Client: The target is a DUF2312 domain-containing protein from Brucella: MCSCSAPPFCEGVGMSNSRLKSFIDRVLRLKEEEDTIRADIREVYAEMKGDGFDKTVAGQLVAHLRKVEKKGRDEVDNANAIFDLYLNEYENGTGLATHTHESEGE

The starting design is a 66-residue minibinder: QESRSERTRRRLRRIARRLARRRREAEGGGAEEELEALERMISSASDEELPMAAIIIIAGYLTVLQ

Modelled complex:
Amino acid sequence: MCSCSAPPFCEGVGMSNSRLKSFIDRVLRLKEEEDTIRADIREVYAEMKGDGFDKTVAGQLVAHLRKVEKKGRDEVDNANAIFDLYLNEYENGTGLATHTHESEGE
Amino acid sequence: QESRSERTRRRLRRIARRLARRRREAEGGGAEEELEALERMISSASDEELPMAAIIIIAGYLTVLQ
């Protein structure tokens, strides 16, 4: 209820709106800056592709380097070992065949 | 007119500056030395080395973004 007494009562509404606009404007500026950097990254990938690099493999390497930097090499190595364990379980199926004739896949 | 490798270096320097700013905000110091090292890497990399420099810089930026 804004039955308040004086023109300055709109000051609370104006301050609330001004605060909201200020936050939104700041978010919009930050998104614009991020969009610029994302465009730069995209163009760098495009330039590498023009040099014959596989963009998909380059992106995979970037993702790996991010994991190493964030978690440390030991943690990444452990996760890879676990991945290999699961992959071997999947590839070997439900069990080991008793006739061993190159029956293990890669 | 700007060659492709010069354009790549310009973009990488912009990314490196943003990376350094983000690390300064997160850690409160040391970012200037990192920026100088990144700019030196960009400037000293041959055209053949530039893709690896790009990967290093992009990975660093994306790590700080998280």

What is the site like?

Consultant: It is mostly helical. The binder's first helix follows an acidic stretch including target Glu33, Asp40 and Glu47. Its third helix covers hydrophobic target residues such as Ile41, Val44 and Val62, reaching Arg66 and Glu69. All structures and binding effects here are computed, not measured.

Client: Binder Arg23 forms a salt bridge with target Glu69, and binder Ile55 rests against target Leu61 and Val62. Would Arg23→Ser + Ile55→Phe strengthen the grip?

Consultant: No, the predicted grip is far weaker, and the starting design remains the running best. No reliable pose emerges, so crowding by the ring and loss of the salt bridge are only possible explanations.

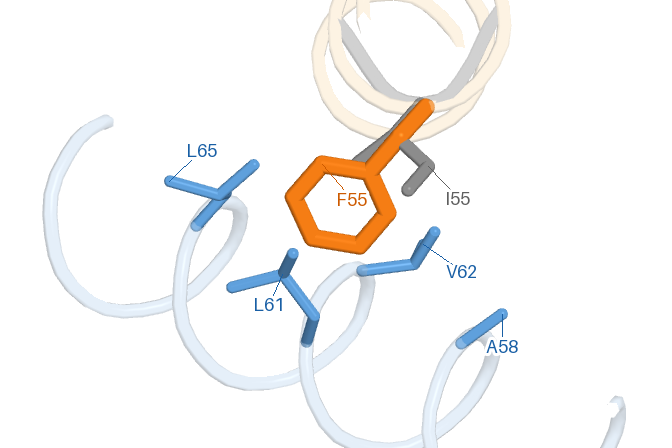
Ile55→Phe is overlaid on the earlier pose, with the old side chain gray, the new one orange, and target Ala58, Leu61, Val62 and Leu65 blue. These views use one predicted model apiece and draw its polar contacts as dashes; the text goes by what most predictions agree on, which may be fewer bonds.

Client: Binder Glu25 has no steady contact, and binder Gly60 grazes target Glu69. Is Glu25→Asp + Gly60→Lys worth it?

Consultant: Probably, yes. A gain in binding is predicted, and both edits carry forward. Their contacts hardly change, though the lysine may offer a favorable charge near target Glu69.

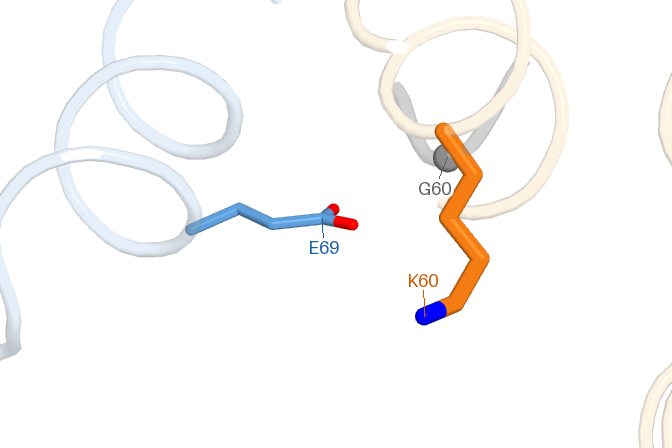
Gly60→Lys is shown with target Glu69.

Client: Binder Ala59 sits against target Val62 and Leu65, while binder Leu62 meets target Arg66 through packing and a backbone hydrogen bond. Is binding preserved with Ala59→Ile + Leu62→Ile?

Consultant: No, predicted binding is greatly reduced, and the binder cannot be placed with confidence. Side chains that branch close to the backbone may fit this stretch poorly.

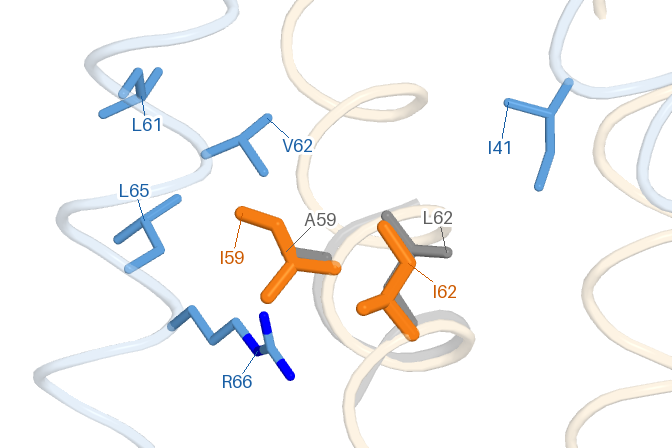
Ala59→Ile + Leu62→Ile is shown with target Val62, Leu65 and Arg66.

Client: Binder Arg18 pairs with target Glu33 and Glu34 and touches Ile37; binder Ala54 skims target Val44 and Met48. How would Arg18→Trp + Ala54→Met change engagement?

Consultant: It leaves predicted engagement about the same, so neither edit is kept. The tryptophan retains only target Ile37, while the methionine meets target Val44, Glu47 and Met48. Added packing may offset the lost salt bridges.

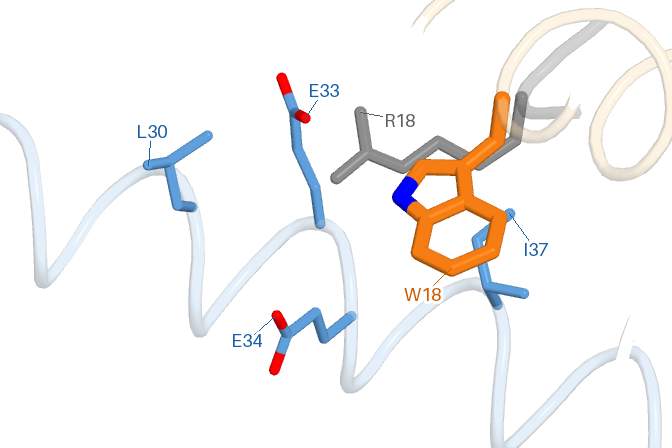
Arg18→Trp is shown with target Glu33, Glu34 and Ile37.

Client: Binder Arg22 pairs with target Glu34, and binder Leu65 brushes target Glu34 and Arg38. Would Arg22→Ser + Leu65→Glu tighten the grip?

Consultant: No, modelled binding stays roughly where it was, and the running best stands. The serine has no steady partner and the glutamate only grazes target Arg38, suggesting the lost salt bridge is dispensable in this design.

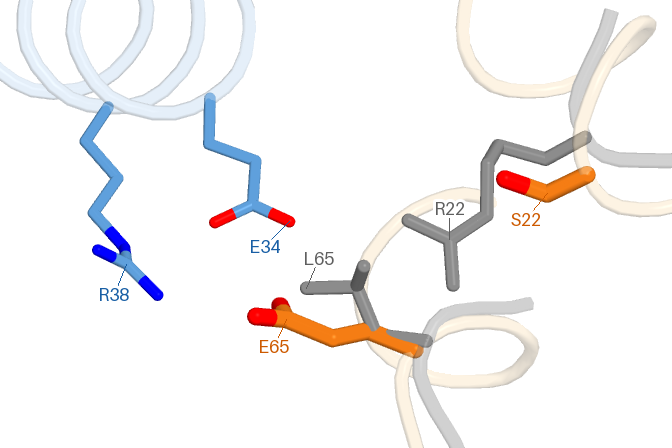
Arg22→Ser + Leu65→Glu is shown with target Glu34 and Arg38.

Client: Binder Tyr61 hydrogen-bonds to target Glu34 and lies against Ile37 and Ile41. Is Arg18→Tyr + Tyr61→Asn worth trying, given binder Arg18's salt bridges?

Consultant: Not for binding; little change is expected, and neither edit stays. The new tyrosine leans on target Glu33 and Ile37, while the asparagine scarcely reaches Ile37. The ring at binder position 61 may be unnecessary, or the new ring may compensate.

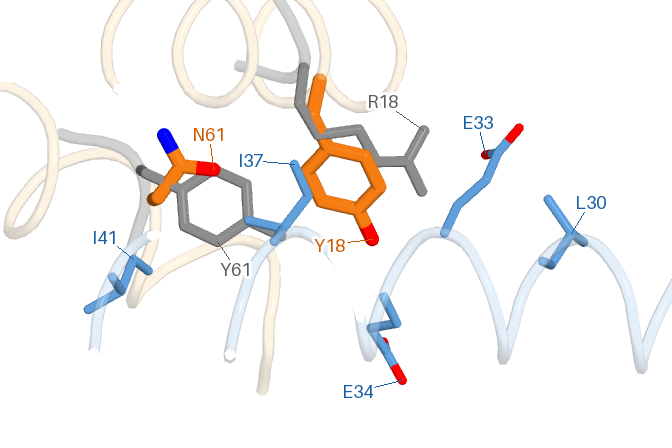
Arg18→Tyr + Tyr61→Asn is shown with target Glu33, Glu34, Ile37 and Ile41.

Client: Binder Arg14 pairs with target Asp40, and binder Ala59 still meets target Val62 and Leu65. Does Arg14→Lys + Ala59→Ile preserve binding?

Consultant: No, it is predicted to drop. The lysine keeps the salt bridge and the isoleucine adds target Leu61, but binder Arg23 loses target Glu69. Extra bulk may shift how the helices sit.

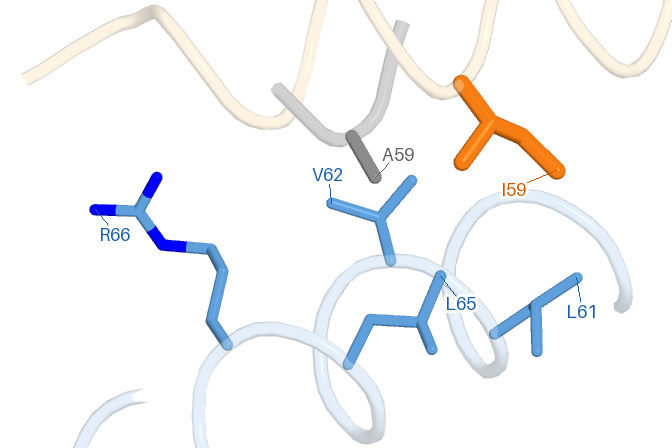
Ala59→Ile is shown with target Leu61, Val62 and Leu65.

Client: Binder Arg11 lies along target Asp40, Glu43 and Val44, bridging to Asp40 and Glu47. Binder Arg21 pairs with target Glu33, near the like-charged Arg29. How would Arg11→Ala + Arg21→Tyr change engagement?

Consultant: It weakens predicted engagement, and no dependable pose is available. Removing binder Arg11's combined packing and charge is a plausible cause, though either edit could contribute.

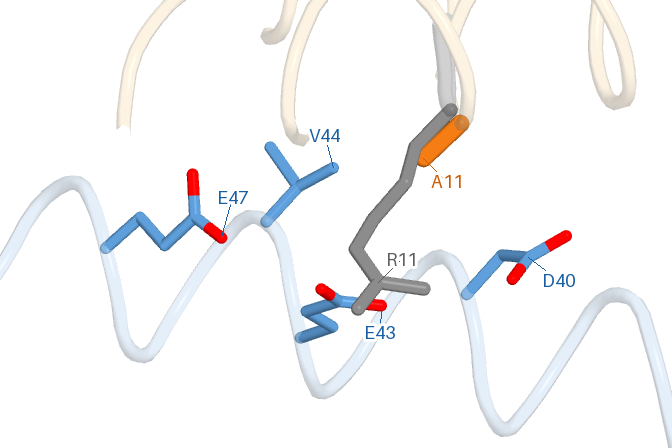
Arg11→Ala is shown with target Asp40, Glu43, Val44 and Glu47.

Client: Binder Thr8 hydrogen-bonds to target Glu47, and binder Arg18 still bridges target Glu33 and Glu34. Would Thr8→Phe + Arg18→Asn strengthen the grip?

Consultant: Yes, it strengthens predicted binding and becomes the running best. The phenylalanine covers target Val44 and Glu47, and the asparagine touches target Ile37. Several salt bridges disappear, so burying nonpolar surface may matter more here than charge pairs, which compete with water.

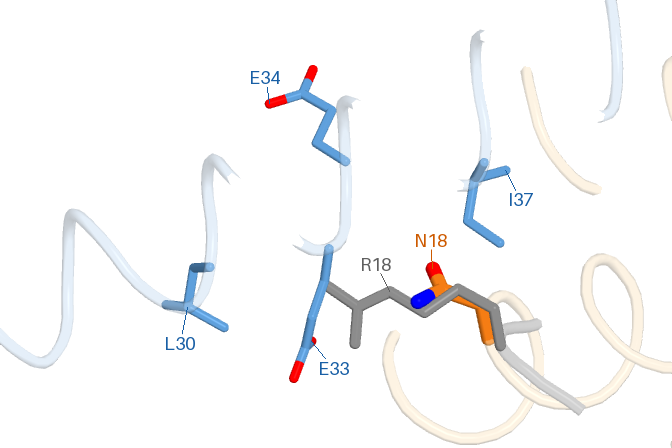
Arg18→Asn is shown with target Glu33, Glu34 and Ile37.

Client: Binder Leu19 has no steady contact, and binder Tyr61 rests on target Ile37 and Ile41. I'm thinking about Leu19→Ala + Tyr61→Val. Worth it?

Consultant: Probably, yes. A large gain is predicted, and both edits carry forward. The new side chains touch the target only lightly, but binder Arg22 now bonds to target Glu34 and the Leu30 backbone, and binder Leu62 reaches target Ile41. Trimming bulk may let neighbors settle closer.

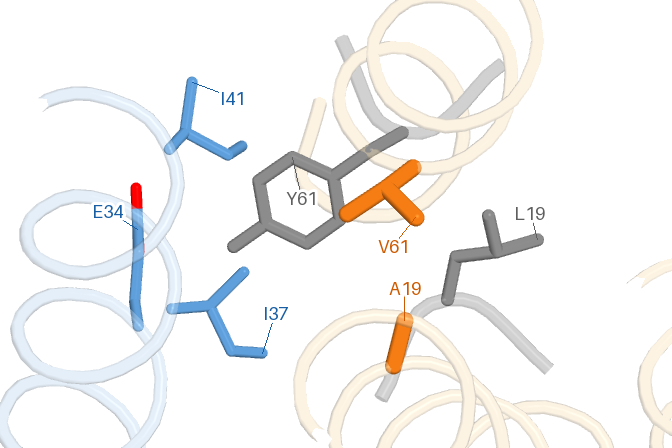
Leu19→Ala + Tyr61→Val is shown with target Glu34, Ile37 and Ile41.

Client: Binder Gln66 hydrogen-bonds to target Arg66, and binder Ala59 nestles against target Val62 and Leu65. Is binding preserved with Ala59→Ile + Gln66→Trp?

Consultant: No, computed binding falls sharply. The isoleucine keeps the same partners, while the tryptophan switches to target Glu34, Ile37 and Arg38. Binder Met52 and Ile58 lose target Leu61 and Val62 respectively, suggesting the added bulk disturbs the central packing.

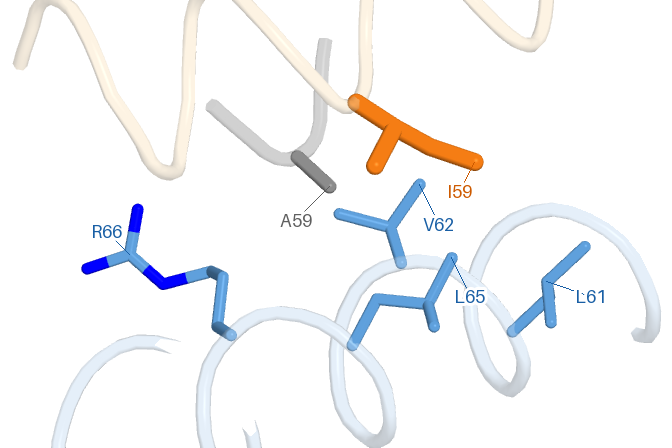
Ala59→Ile is shown with target Leu61, Val62, Leu65 and Arg66.

Client: Binder Arg22 holds target Glu34 and the Leu30 backbone; binder Leu65 covers target Glu34, Ile37 and Arg38. How would Arg22→Lys + Leu65→Val affect engagement?

Consultant: It weakens modelled engagement. The lysine makes only glancing contacts, and the valine misses target Arg38. Both edits conserve chemical character, but the shorter side chains may lack the reach or geometry for those contacts.

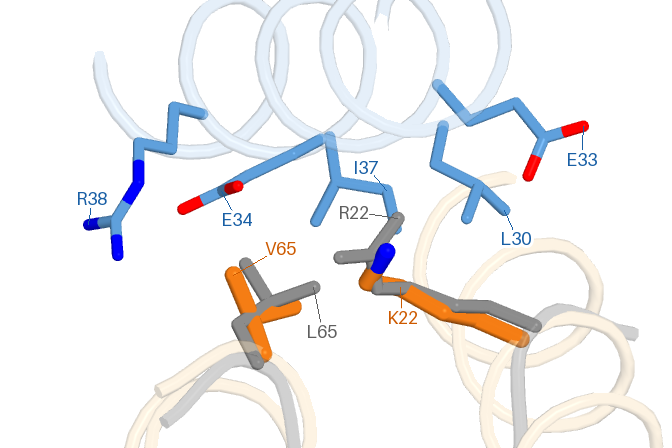
Arg22→Lys + Leu65→Val is shown with target Leu30, Glu34, Ile37 and Arg38.

Client: Binder Ala59 contacts target Val62 and Leu65, and binder Leu62 contacts target Ile41 and Arg66. Would Ala59→Gln + Leu62→Phe improve the grip?

Consultant: No, the predicted grip is much weaker. The glutamine hydrogen-bonds to target Glu69 and the phenylalanine adds target Val62, yet binder Met52 again loses target Leu61. Larger residues may wedge the helices apart despite making new contacts.

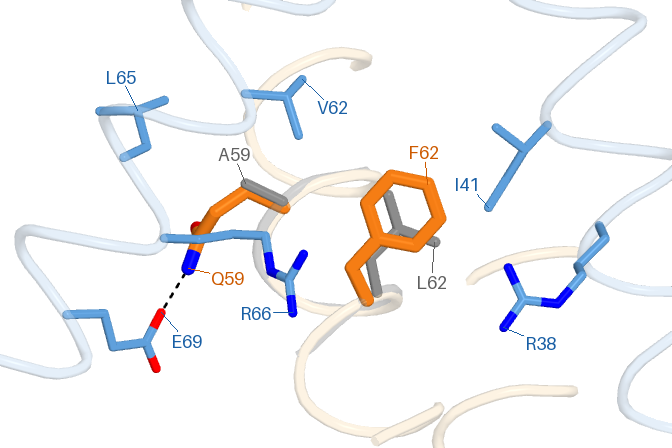
Ala59→Gln + Leu62→Phe is shown with target Ile41, Val62, Leu65, Arg66 and Glu69.

Client: Binder Pro51 touches target Phe53, while binder Leu62 spans target Ile41 and Arg66. Is Pro51→Ile + Leu62→Ile worthwhile?

Consultant: Probably not; binding is predicted to fall. Binder Ile51 adds target Met48, but binder Ile62 loses target Ile41. Leucine's shape may span that gap better, although losing the proline could also matter.

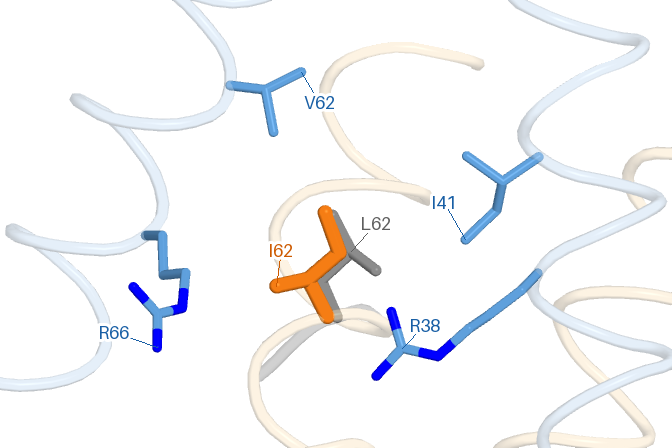
Leu62→Ile is shown with target Ile41, Val62 and Arg66.

Client: Binder Phe8 covers target Val44 and Glu47, and binder Val61 skims target Ile37 and Ile41. Does binding hold up with Phe8→His + Val61→Trp?

Consultant: No, it is expected to decline. The histidine keeps the same partners, and the tryptophan spreads over target Glu34, Ile37, Arg38 and Ile41. It may displace its neighbors, since binder Arg22, Leu62 and Leu65 each lose an interaction there.

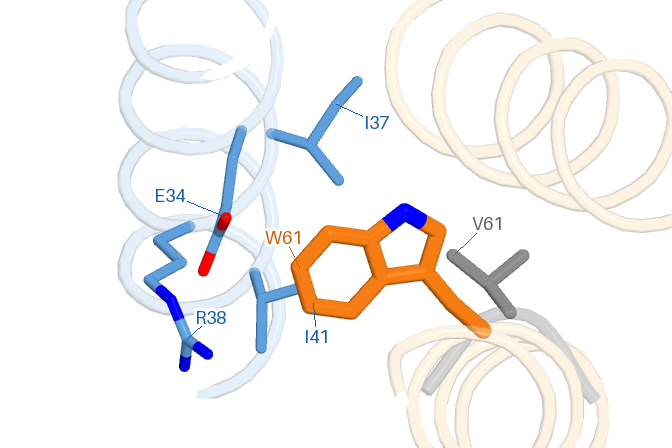
Val61→Trp is shown with target Glu34, Ile37, Arg38 and Ile41.

Client: Binder Arg22 bonds to target Leu30 and Glu34, and binder Thr63 leans on target Glu69. How would Arg22→Asn + Thr63→Asn change engagement?

Consultant: It strengthens predicted engagement, giving a new running best. Binder Asn22 hydrogen-bonds to target Glu33 and the Leu30 backbone. Binder Asn63 bonds to the side chain and backbone of target Arg66 and touches Lys70. These amides probably suit the polar ends of the site, though their contributions cannot be separated.

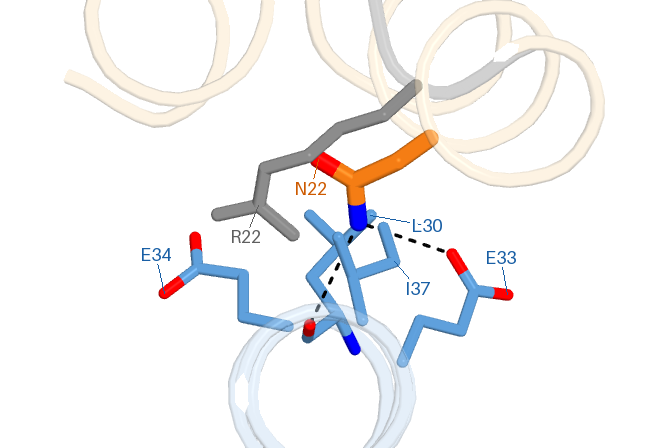
Arg22→Asn is shown with target Leu30, Glu33 and Glu34.

Client: Binder Arg4 pairs with target Asp51, and binder Ala19 grazes target Ile37. Would Arg4→Tyr + Ala19→Val strengthen the hold?

Consultant: No, predicted binding stays about level, and neither edit is kept. The tyrosine finds no steady partner, and the valine still only grazes target Ile37. That outlying salt bridge seems to contribute little.

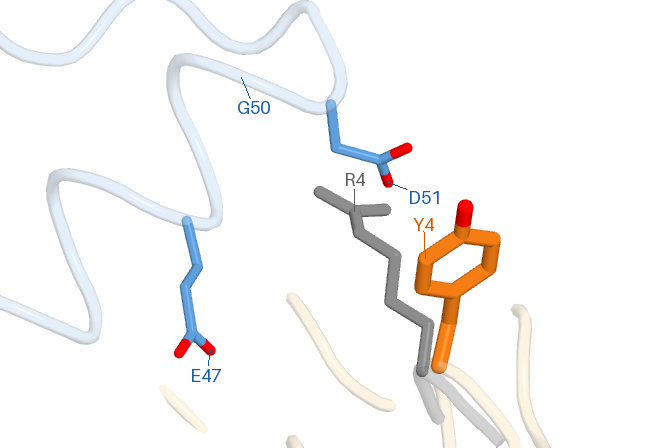
Arg4→Tyr is shown with target Glu47, Gly50 and Asp51.

Client: Binder Arg11 pairs with target Asp40 and lies along Glu43 and Val44; binder Asn22 bonds to target Leu30 and Glu33. Is Arg11→Trp + Asn22→Leu worth it?

Consultant: Probably not; weaker binding is predicted. The tryptophan rests on target Val44 and Glu47, and the leucine on target Leu30. Nonpolar contact apparently fails to replace the salt bridge and hydrogen bonds along this acidic face.

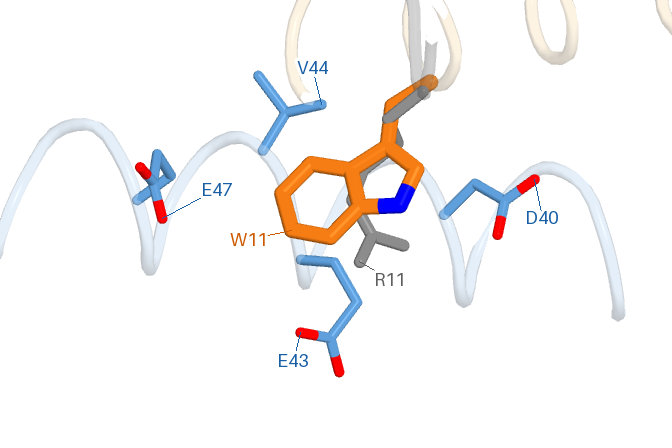
Arg11→Trp is shown with target Asp40, Glu43, Val44 and Glu47.

Client: Binder Phe8 sits on target Val44 and Glu47, and binder Asn63 engages target Arg66 and Lys70. Is binding preserved with Phe8→Met + Asn63→Asp?

Consultant: No, predicted binding is greatly reduced. The methionine keeps the same partners. The aspartate trades the amide's hydrogen bonds for a salt bridge to target Arg66, while binder Lys60 loses a salt bridge to target Glu69. A negative charge near that glutamate may be unfavorable, and losing the ring may also cost.

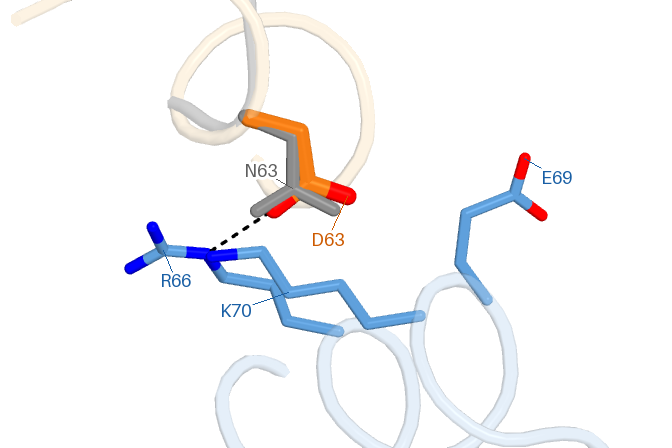
Asn63→Asp is shown with target Arg66, Glu69 and Lys70.

Client: Which design is best overall?

Consultant: The one carrying Thr8→Phe + Arg18→Asn + Leu19→Ala + Arg22→Asn + Glu25→Asp + Gly60→Lys + Tyr61→Val + Thr63→Asn. It is predicted to bind far better than the start, with a confidently modelled interface.

Its sequence is: QESRSERFRRRLRRIARNAARNRRDAEGGGAEEELEALERMISSASDEELPMAAIIIIAKVLNVLQ

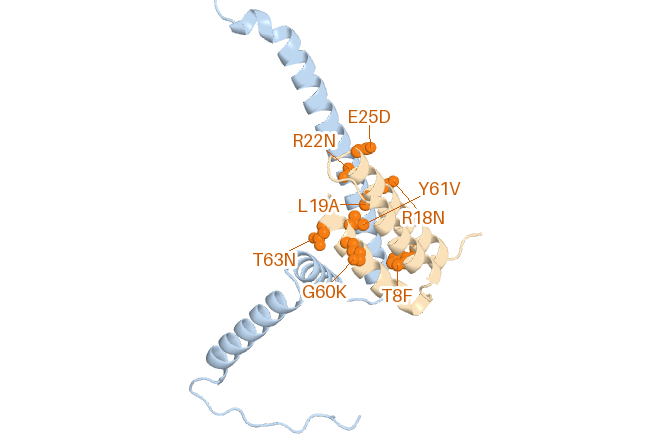
The final complex shows the target in pale blue and the binder in pale orange, with side chains changed from the start as orange spheres.

Client: What does this target want from a binder?

Consultant: Because the edits come in pairs, preferences at single positions are inferences. On the binder's first helix, the predictions favor Arg11 and a positive residue at 14 facing target Asp40, with Phe8, Leu12 and Ile15 providing nonpolar cover around target Val44 and Ile41. On the third helix, hydrophobic binder Met52, Ile55, Ile58, Leu62 and Leu65 carry the packing, alongside compact Ala59 and Val61. At the edges, the predictions favor neutral hydrogen-bonding side chains: binder Asn22 by target Leu30 and Glu33, and binder Asn63 by target Arg66.

The salt bridges from binder positions 4 and 18 look dispensable. The predictions argue against enlarging binder Ala59, replacing Arg11 or Leu62, adding large rings at 55, 61 or 66, or placing an acid at 63. They favor side chains that let their neighbors stay seated over bulky ones that gain contacts at those neighbors' expense.